# Tuning an antibody against Gar1

Our target is Gar1 from Thermogymnomonas acidicola, a protein of the H/ACA RNA-protein complex, which converts uridine to pseudouridine in RNA. The site is a surface of beta strands and neighbouring loops, and our binder is an antibody Fv. Every structure here is computed, and so is every gain, loss or tie; nothing is measured.

The target sequence: MLMLEKCEVVSRVGQEIVVRVHNCVKMHARVFDANRREVGRVIRVFGPVASPYALVALNQQADADGLFIRC

The starting antibody: VH: EVQLVESGGGLVQPGGSLRLSCAASGFTFSKHEMNWVRQAPGKGLEWVSYIFPRIPVEYYADSVKGRFTISRDNAKNSLYLQMNSLRAEDTAVYYCARLPFLDPFDPDKYYGAYWGQGTLVTVSS VL: DIVMTQSPLSLPVTPGEPASISCRSSQSLVDSDGNNHLDWYLQKPGQSPQLLIYLASNRDSGVPDRFSGSGSGTDFTLKISRVEAEDVGVYYCMQSYNSTTFGQGTRLEIK

Folding the sequences together gives this model.
Amino acid sequence: MLMLEKCEVVSRVGQEIVVRVHNCVKMHARVFDANRREVGRVIRVFGPVASPYALVALNQQADADGLFIRC
Amino acid sequence: EVQLVESGGGLVQPGGSLRLSCAASGFTFSKHEMNWVRQAPGKGLEWVSYIFPRIPVEYYADSVKGRFTISRDNAKNSLYLQMNSLRAEDTAVYYCARLPFLDPFDPDKYYGAYWGQGTLVTVSS
Amino acid sequence: DIVMTQSPLSLPVTPGEPASISCRSSQSLVDSDGNNHLDWYLQKPGQSPQLLIYLASNRDSGVPDRFSGSGSGTDFTLKISRVEAEDVGVYYCMQSYNSTTFGQGTRLEIK
Repeated sequence: MLMLEKCEVVSRVGQEIVVRVHNCVKMHARVFDANRREVGRVIRVFGPVASPYALVALNQQADADGLFIRC
Repeated sequence: EVQLVESGGGLVQPGGSLRLSCAASGFTFSKHEMNWVRQAPGKGLEWVSYIFPRIPVEYYADSVKGRFTISRDNAKNSLYLQMNSLRAEDTAVYYCARLPFLDPFDPDKYYGAYWGQGTLVTVSS
Repeated sequence: DIVMTQSPLSLPVTPGEPASISCRSSQSLVDSDGNNHLDWYLQKPGQSPQLLIYLASNRDSGVPDRFSGSGSGTDFTLKISRVEAEDVGVYYCMQSYNSTTFGQGTRLEIK
């Protein structure tokens, strides 16, 4: 079963987005839009264990408010 | 040929400030996250900070949070470290580094590591 | 933070003999594609660190084949099949899975 969690966007510049994630999110996790199309990948995980962040790089145009990460 | 050249090290009193610079050449600087790593005399490597390629987000080791500020100027291919409120335990050689990166969109694109020669910061009365 | 623990911290070796260095992480370093974000560096006396092994098991360009890396998850090993005098220095493992951390270093010396 695929578990997708909606991203809480913190910051965006162009095709790079910092999101707040749960600690189950892995490095290089796939990022999807609302239509389940893969639009990017997690390229860094950082921050506190209880409230980690991820840097997402997009390889397709996508709205920041509709991004989901496989956990 | 990739080059990273640090400068700005020196002797400073506790509580003082220094600004380190790193000039990069031989790769597309604006594409890569950049790091500062330090090594106290006779000690191991300690990661200090990194800064993302374009988004203005930085991350710091707990030992330097609130005192050090990493920045970059992609137009000048330059990385900086502003060090304030310096302490004796900040004495170290400071390295500018591009650390390894695997492109998640192209498994054949791997970017290796490059390190500068280091610049010595001595914090002493 | 992910803690990286190396052993041994000091490794005296007779030239021509094998050497083995262990690195353990406090968390798994495996990404969603199965890659382990664990690298090995050598710092020779008076020099900057140089990359030896990336993604646990791949030799960097120009690194002799007597160096090999293995392991997955939380346990990793660097092996030197036949130690040479030029291999003297301090070996570090480094994780880049969450932030970046180095192990304490293993000093390899010729005895």

Antibody residues carry H: for the heavy chain or L: for the light chain, and target residues have no prefix. Numbering runs sequentially along each chain and follows no antibody scheme.

Let's walk across the site. At the start, CDR-H2 lies against the strand around Val13 and reaches over to Phe46. CDR-H3 covers His28, Arg41 and Ile43, while CDR-L1 meets the loop at Met27. Arg44 sits among CDR-H1, CDR-H2 and CDR-L3. A script chooses the mutations, and we compare each variant with the parent, meaning the best design so far.

## H:E33L + L:N98Q

This pair comes out ahead in the prediction. H:Glu33, in CDR-H1, forms a salt bridge with Arg44; leucine gives that up but still rests against the arginine, whose long side chain offers a nonpolar surface. In CDR-L3, L:Asn98 touches Val45, and the longer glutamine also reaches Phe46 and hydrogen-bonds to the backbone of Gly47 and Pro48.

Nearby, H:Phe101 settles onto Ile43 and Arg44, while H:Tyr50 and L:Ser96 let go of Arg44. The new contacts may outweigh the lost ones, though we cannot credit either mutation alone. This variant becomes the parent.

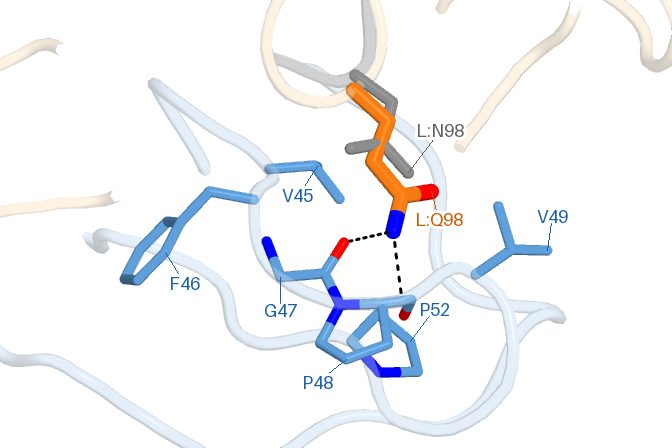
L:N98Q beside Val45, Phe46, Gly47 and Pro48, with the old side chain gray, the new one orange and the target blue. Only one of the repeated predictions is pictured each time, with dashes for its possible hydrogen bonds; the description keeps to bonds found in a majority of the models.

## H:P104H + L:Y97L

By the model, this variant is less likely to bind. H:Pro104, in CDR-H3, nestles against His28, Arg41 and Ile43. Histidine keeps Ile43, reaches Ala57 and has a backbone hydrogen bond to Arg41, but leaves His28, as does H:Leu102. In CDR-L3, L:Tyr97 lies against Met27 and hydrogen-bonds to its backbone, whereas leucine has no hydroxyl and only grazes it. Both changes seem to loosen the hold around Met27 and His28, and we keep the parent.

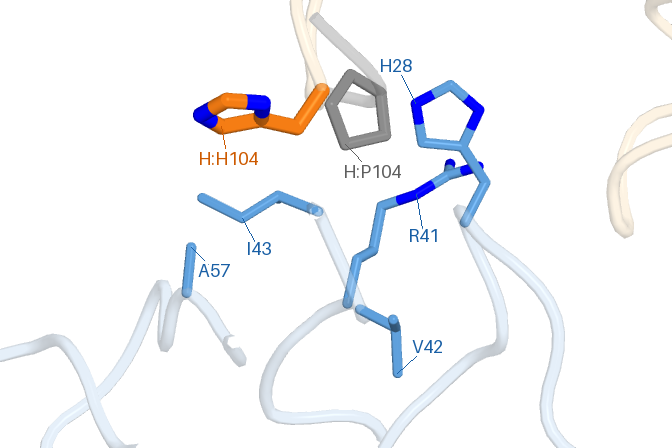
H:P104H with His28, Arg41, Ile43 and Ala57.

## L:V30L

Here the modelled interaction is essentially unchanged. Valine and leucine both just brush Lys26 from CDR-L1, so the extra carbon probably has little to do. L:Ser32 picks up contacts with Lys26 and Met27, without an evident benefit. The parent stays.

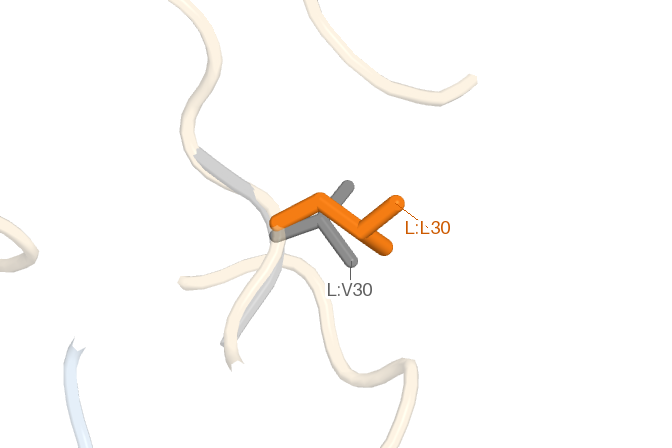
L:V30L, with no target residue close enough to be drawn.

## H:I55Y + H:V57N

These mutations are predicted to diminish binding sharply. In the parent's CDR-H2, H:Ile55 fits against Ser11, Arg12, Val13 and Val18, and H:Val57 touches Phe46. The model cannot place the variant reliably, so we have no new contacts to read. Plausibly, a bulky ring and a polar amide are poor substitutes for branched hydrocarbons on this patch. We leave both behind.

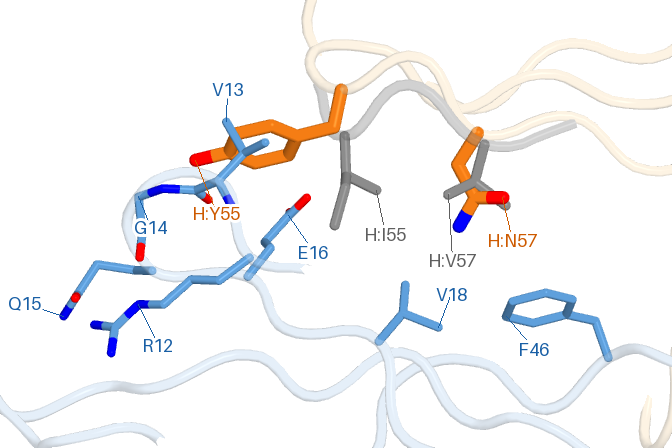
H:I55Y + H:V57N laid onto the parent's pose, near Arg12, Val13, Val18 and Phe46.

## L:Q98N + L:T100I

The modelled interaction gets stronger. Back at position 98, asparagine keeps glutamine's contacts with Val45, Phe46 and the Gly47 backbone, but loses the bond to Pro48. L:Ser99 also loses its bond to Gly47. Neither L:Thr100 in this parent nor its replacement isoleucine touches the target consistently.

So the contacts don't explain the gain; an effect on the shape of CDR-L3 is one possibility. Both mutations go into the new parent.

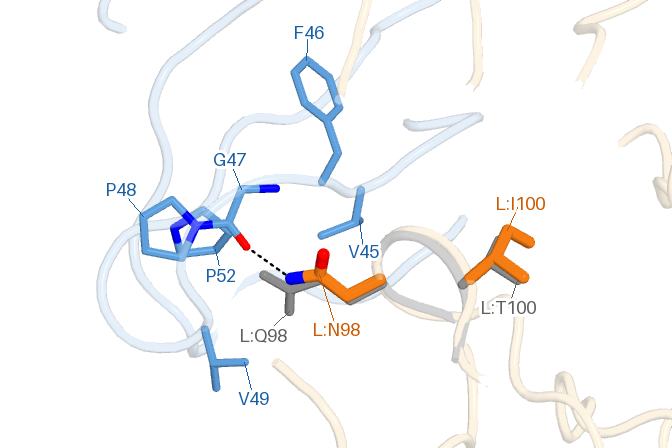
L:Q98N + L:T100I beside Val45, Phe46, Gly47 and Pro48.

## L:S99D

This single mutation is expected to hurt. L:Ser99 pairs backbone to backbone with Val45. Aspartate preserves that, touches Phe46 and hydrogen-bonds to the Gly47 backbone, while L:Asn98 loses its own bond there. One reading is that we merely swap partners for Gly47 and pay to strip water from a charge with no positive partner. Serine stays.

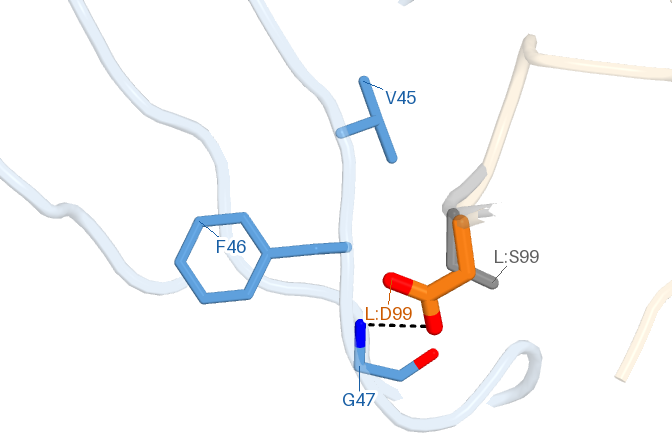
L:S99D next to Val45, Phe46 and Gly47.

## H:I55Y + L:H37T

The prediction puts this pair far behind. H:Ile55 touches Arg12 and Val13 in the current parent; tyrosine keeps Val13, leaves Arg12, meets Val18 and hydrogen-bonds to Ser11. In CDR-L1, L:His37 leans on Met27, but the shorter threonine loses it and hardly reaches His28.

CDR-H3 changes too: H:Phe101 comes off Arg44, and H:Leu102 loses its backbone bond to His28. The new contacts apparently cannot cover these losses, and the parent stands.

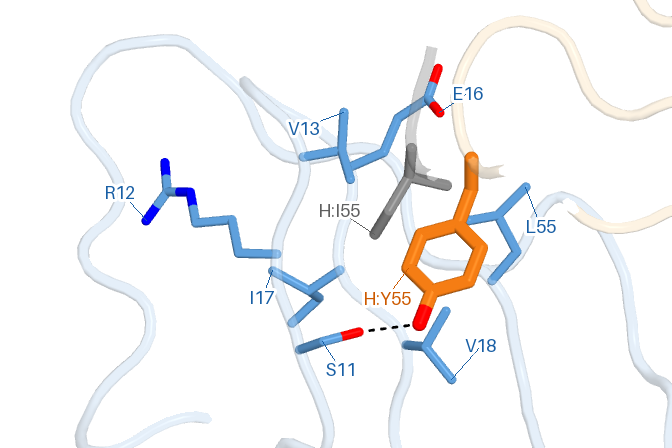
H:I55Y among Ser11, Arg12, Val13 and Val18.

## H:F101I + H:P104W

With these CDR-H3 mutations, the modelled interaction gets much weaker. H:Phe101 spans Ile43 and Arg44, while isoleucine reaches only Arg44. Tryptophan at 104 touches Ile43 and Ala57 but gives up proline's contacts with His28 and Arg41, including the backbone bond. H:Phe105 also lifts off Gly40 and Arg41. A large, flexible side chain replacing a small ring may unseat the loop, although the loss at 101 could matter too. Neither is kept.

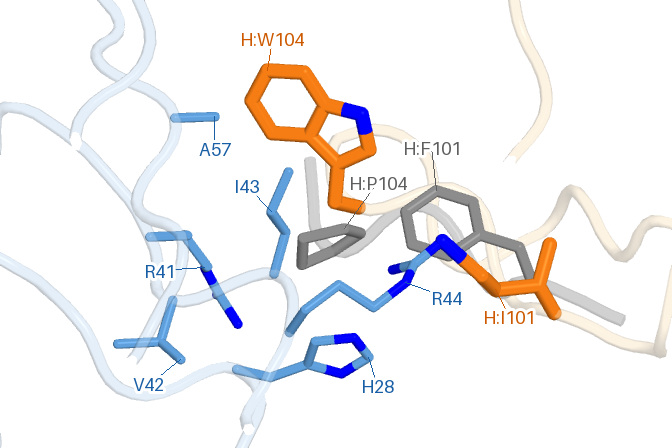
H:F101I + H:P104W with His28, Arg41, Ile43, Arg44 and Ala57.

## H:L33Q + H:F105N

This variant is far less likely to bind, by the model, which finds no convincing arrangement for it. In the parent, H:Leu33 rests on Arg44, and H:Phe105 covers Gly40, Arg41, Ala57 and Asn59. Both become polar amides, and asparagine is much smaller than phenylalanine, so lost nonpolar coverage is a reasonable suspect. We stay with the parent.

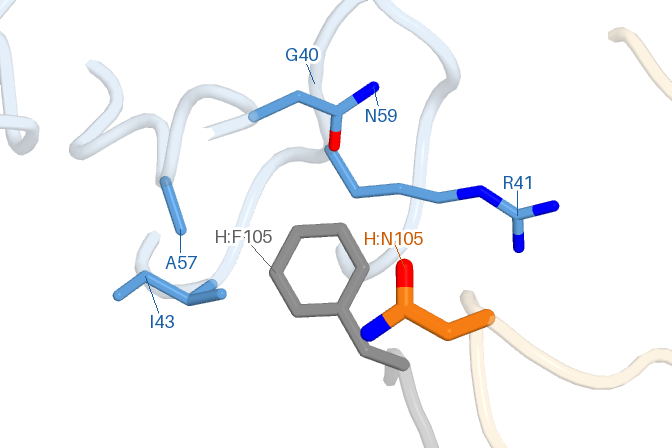
H:F105N near Gly40, Arg41, Ala57 and Asn59.

## H:P104R + H:D106S

We expect these two to hurt badly. Arginine at 104 keeps only His28 from proline's contacts, and brings a positive charge close to Arg41. Position 106 has no stable contact as aspartate or serine, but the swap removes a negative charge from CDR-H3. Repulsion probably adds to the loss of proline's fit, and the variant is dropped.

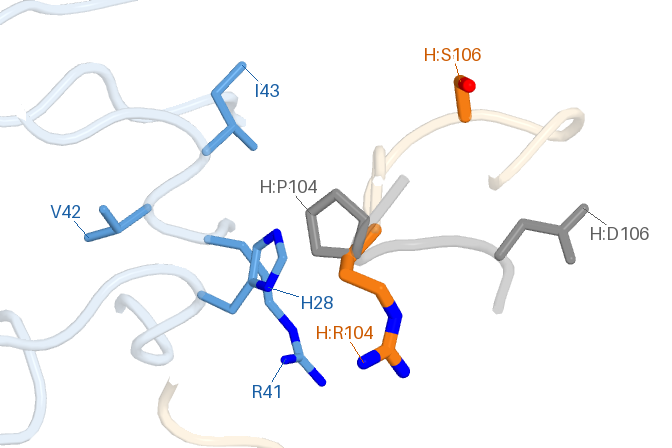
H:P104R + H:D106S with His28, Arg41 and Ile43.

## H:P104E + L:D31Q

Here the variant falls a long way behind in the prediction, with no trustworthy bound structure. Glutamate might look like a partner for Arg41, but it replaces the ring that fits among His28, Arg41 and Ile43. Meanwhile, glutamine removes the charge of L:Asp31, which touches Met27 and hydrogen-bonds to His28. We can't separate the two, but charge matching at 104 does not rescue this pair. The parent remains.

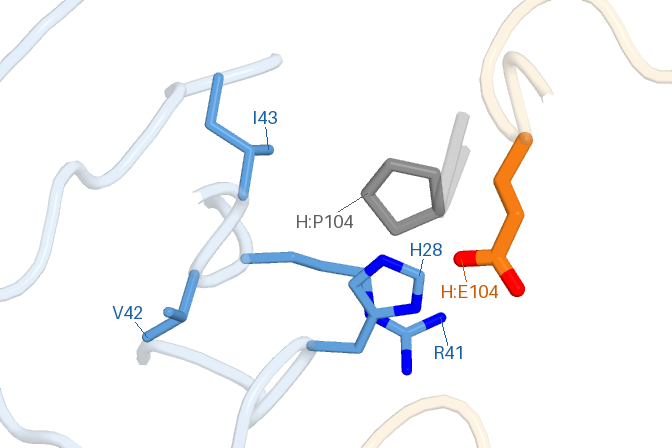
H:P104E laid onto the parent's pose, beside His28, Arg41 and Ile43.

## L:S32D

This mutation is predicted to boost binding. L:Ser32, in CDR-L1, touches Lys26, pairs backbone to backbone with Met27 and hydrogen-bonds to the His28 backbone. Aspartate keeps the Lys26 and Met27 contacts and trades the His28 bond for close contact with His28 and Ala29.

With Lys26, Arg30 and Arg41 nearby, a negative charge plausibly suits this spot, although it forms no salt bridge in the model. As the only mutation, it earns the credit, and we have a new parent.

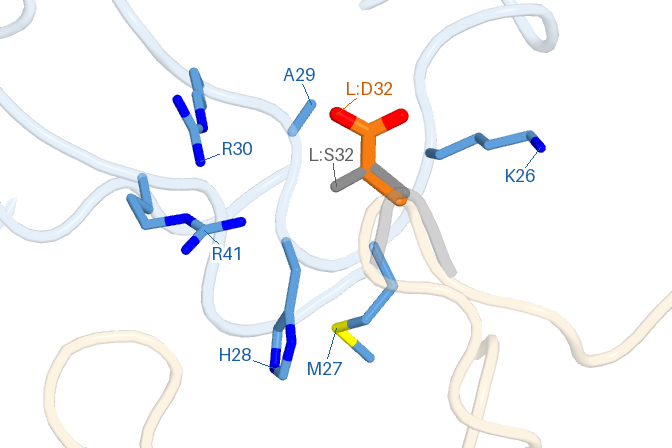
L:S32D with Lys26, Met27, His28, Ala29, Arg30 and Arg41.

## H:I55N + H:P104K

The modelled interaction weakens greatly. H:Ile55 now contacts Ser11, Arg12, Val13, Ile17 and Val18; asparagine retains just Val13 and adds a backbone bond to Glu16. Lysine at 104 behaves like arginine, keeping His28 but placing its charge near Arg41. H:Phe101 also leaves Ile43. Both loops appear to lose their close fit, so we carry neither mutation forward.

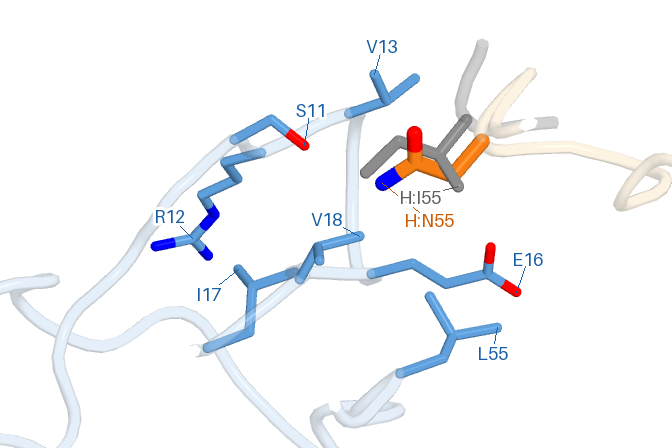
H:I55N near Ser11, Val13, Glu16, Ile17 and Val18.

## H:L33H + H:Y59L

This combination comes out behind in the prediction. Histidine at 33 still touches Arg44, as leucine does, though H:Phe52 loses that contact. In CDR-H2, H:Tyr59 lies across Phe46 and Gly47, and leucine reaches only Phe46. The flat ring may cover this turn better, or histidine may be a less comfortable neighbour for arginine. The parent holds.

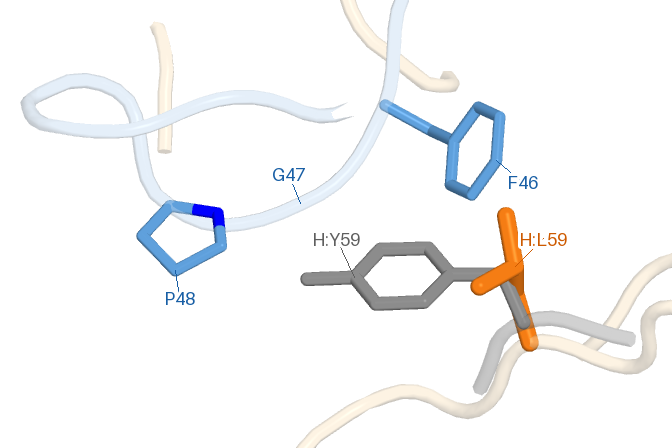
H:Y59L beside Phe46, Gly47 and Pro48.

## H:Y59D + L:H37L

The model makes this variant much less likely to bind. Aspartate at 59 also loses Gly47, and sets a charge against the nonpolar Phe46. Leucine at L:37 keeps histidine's contact with Met27 and adds His28. CDR-H2 gains contacts at Glu16 and Val18, but CDR-H3 loosens at His28 and Arg44. That suggests a shift across the interface, which we cannot pin on one mutation. Both are set aside.

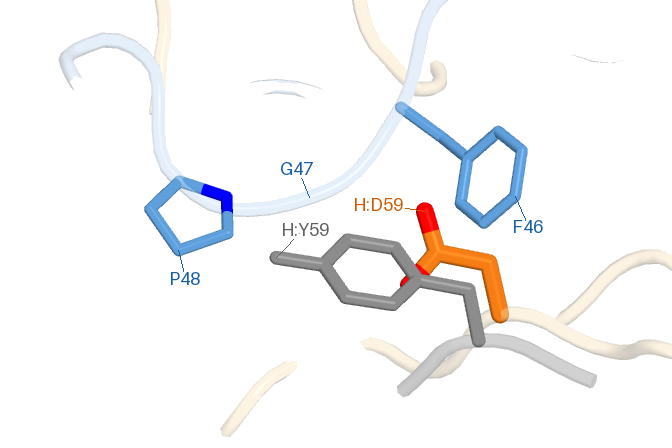
H:Y59D against Phe46, Gly47 and Pro48.

## H:L33E + H:P104Y

Binding is predicted to diminish steeply. Glutamate at 33 restores the salt bridge to Arg44. Tyrosine at 104 touches and hydrogen-bonds to Arg41, but abandons proline's contacts with His28 and Ile43. Its neighbours suffer too: H:Phe101 loses Ile43, H:Leu102 its bond to His28, and H:Phe105 its contact with Gly40. The salt bridge seems unable to offset a disturbed CDR-H3, and the parent is retained.

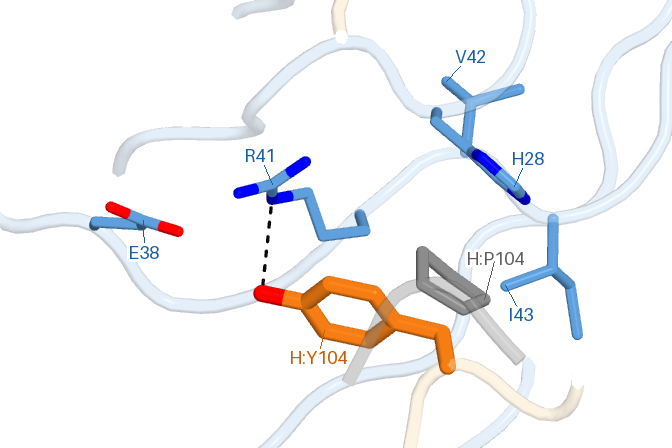
H:P104Y with His28, Arg41 and Ile43.

## H:F105M + L:Y97R

These mutations are expected to hurt severely, and the model settles on no dependable complex. Methionine is nonpolar but lacks the flat face that H:Phe105 lays over Gly40, Arg41, Ala57 and Asn59. Arginine replaces the ring of L:Tyr97 at Met27 and adds positive charge near an already basic surface. Either could be responsible, and we keep neither.

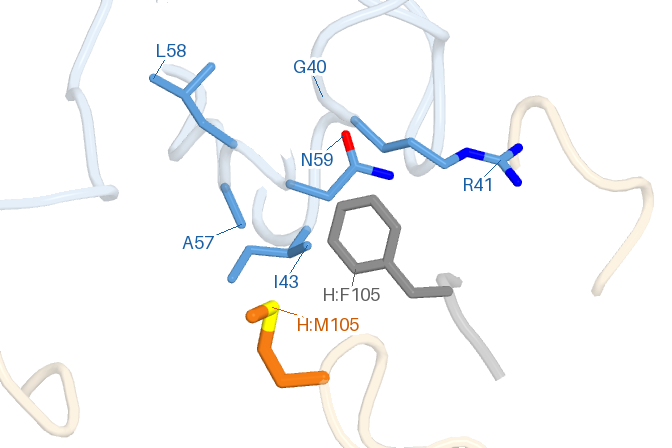
H:F105M laid onto the parent's pose, near Gly40, Arg41, Ala57 and Asn59.

## The best design overall

Our best design carries H:E33L + L:S32D + L:T100I, with position L:98 back at its original asparagine. It comes out far ahead of the start in the prediction, and its interface is modelled with confidence.

Its sequence: VH: EVQLVESGGGLVQPGGSLRLSCAASGFTFSKHLMNWVRQAPGKGLEWVSYIFPRIPVEYYADSVKGRFTISRDNAKNSLYLQMNSLRAEDTAVYYCARLPFLDPFDPDKYYGAYWGQGTLVTVSS VL: DIVMTQSPLSLPVTPGEPASISCRSSQSLVDDDGNNHLDWYLQKPGQSPQLLIYLASNRDSGVPDRFSGSGSGTDFTLKISRVEAEDVGVYYCMQSYNSITFGQGTRLEIK

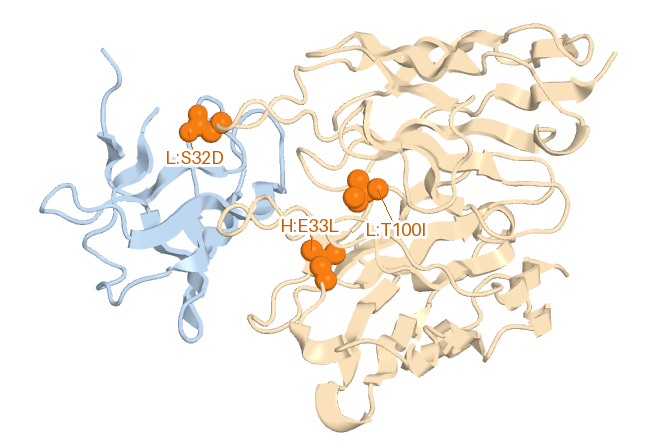
The whole final complex, with the target pale blue, the antibody pale orange and the side chains that differ from the start as orange spheres.

## What this target wants

The predictions favor a close, largely nonpolar fit from the heavy chain. That means branched side chains at H:Ile55 and H:Val57, aromatic rings at H:Tyr59, H:Phe101 and H:Phe105, and compact H:Pro104 among His28, Arg41 and Ile43. Every variant replacing that proline falls behind, though always with a second mutation, a caveat for all these heavy-chain positions. At Arg44, the predictions accept H:Leu33 with no salt bridge.

From the light chain, they favor acidic CDR-L1 residues near the basic surface: L:Asp31 at His28, L:Asp33 paired with Arg41, and L:Asp32, the one gain traced to a single mutation. L:His37 and L:Tyr97 supply rings against Met27, while small, neutral L:Asn98 and L:Ser99 bond to the target backbone from Val45 to Gly47.

Finally, the predictions argue against positive charge beside Arg41, negative charge against Phe46, and bulky or polar replacements at H:55 and H:104. A new hydrogen bond or salt bridge is not expected to help much when the surrounding fit is lost.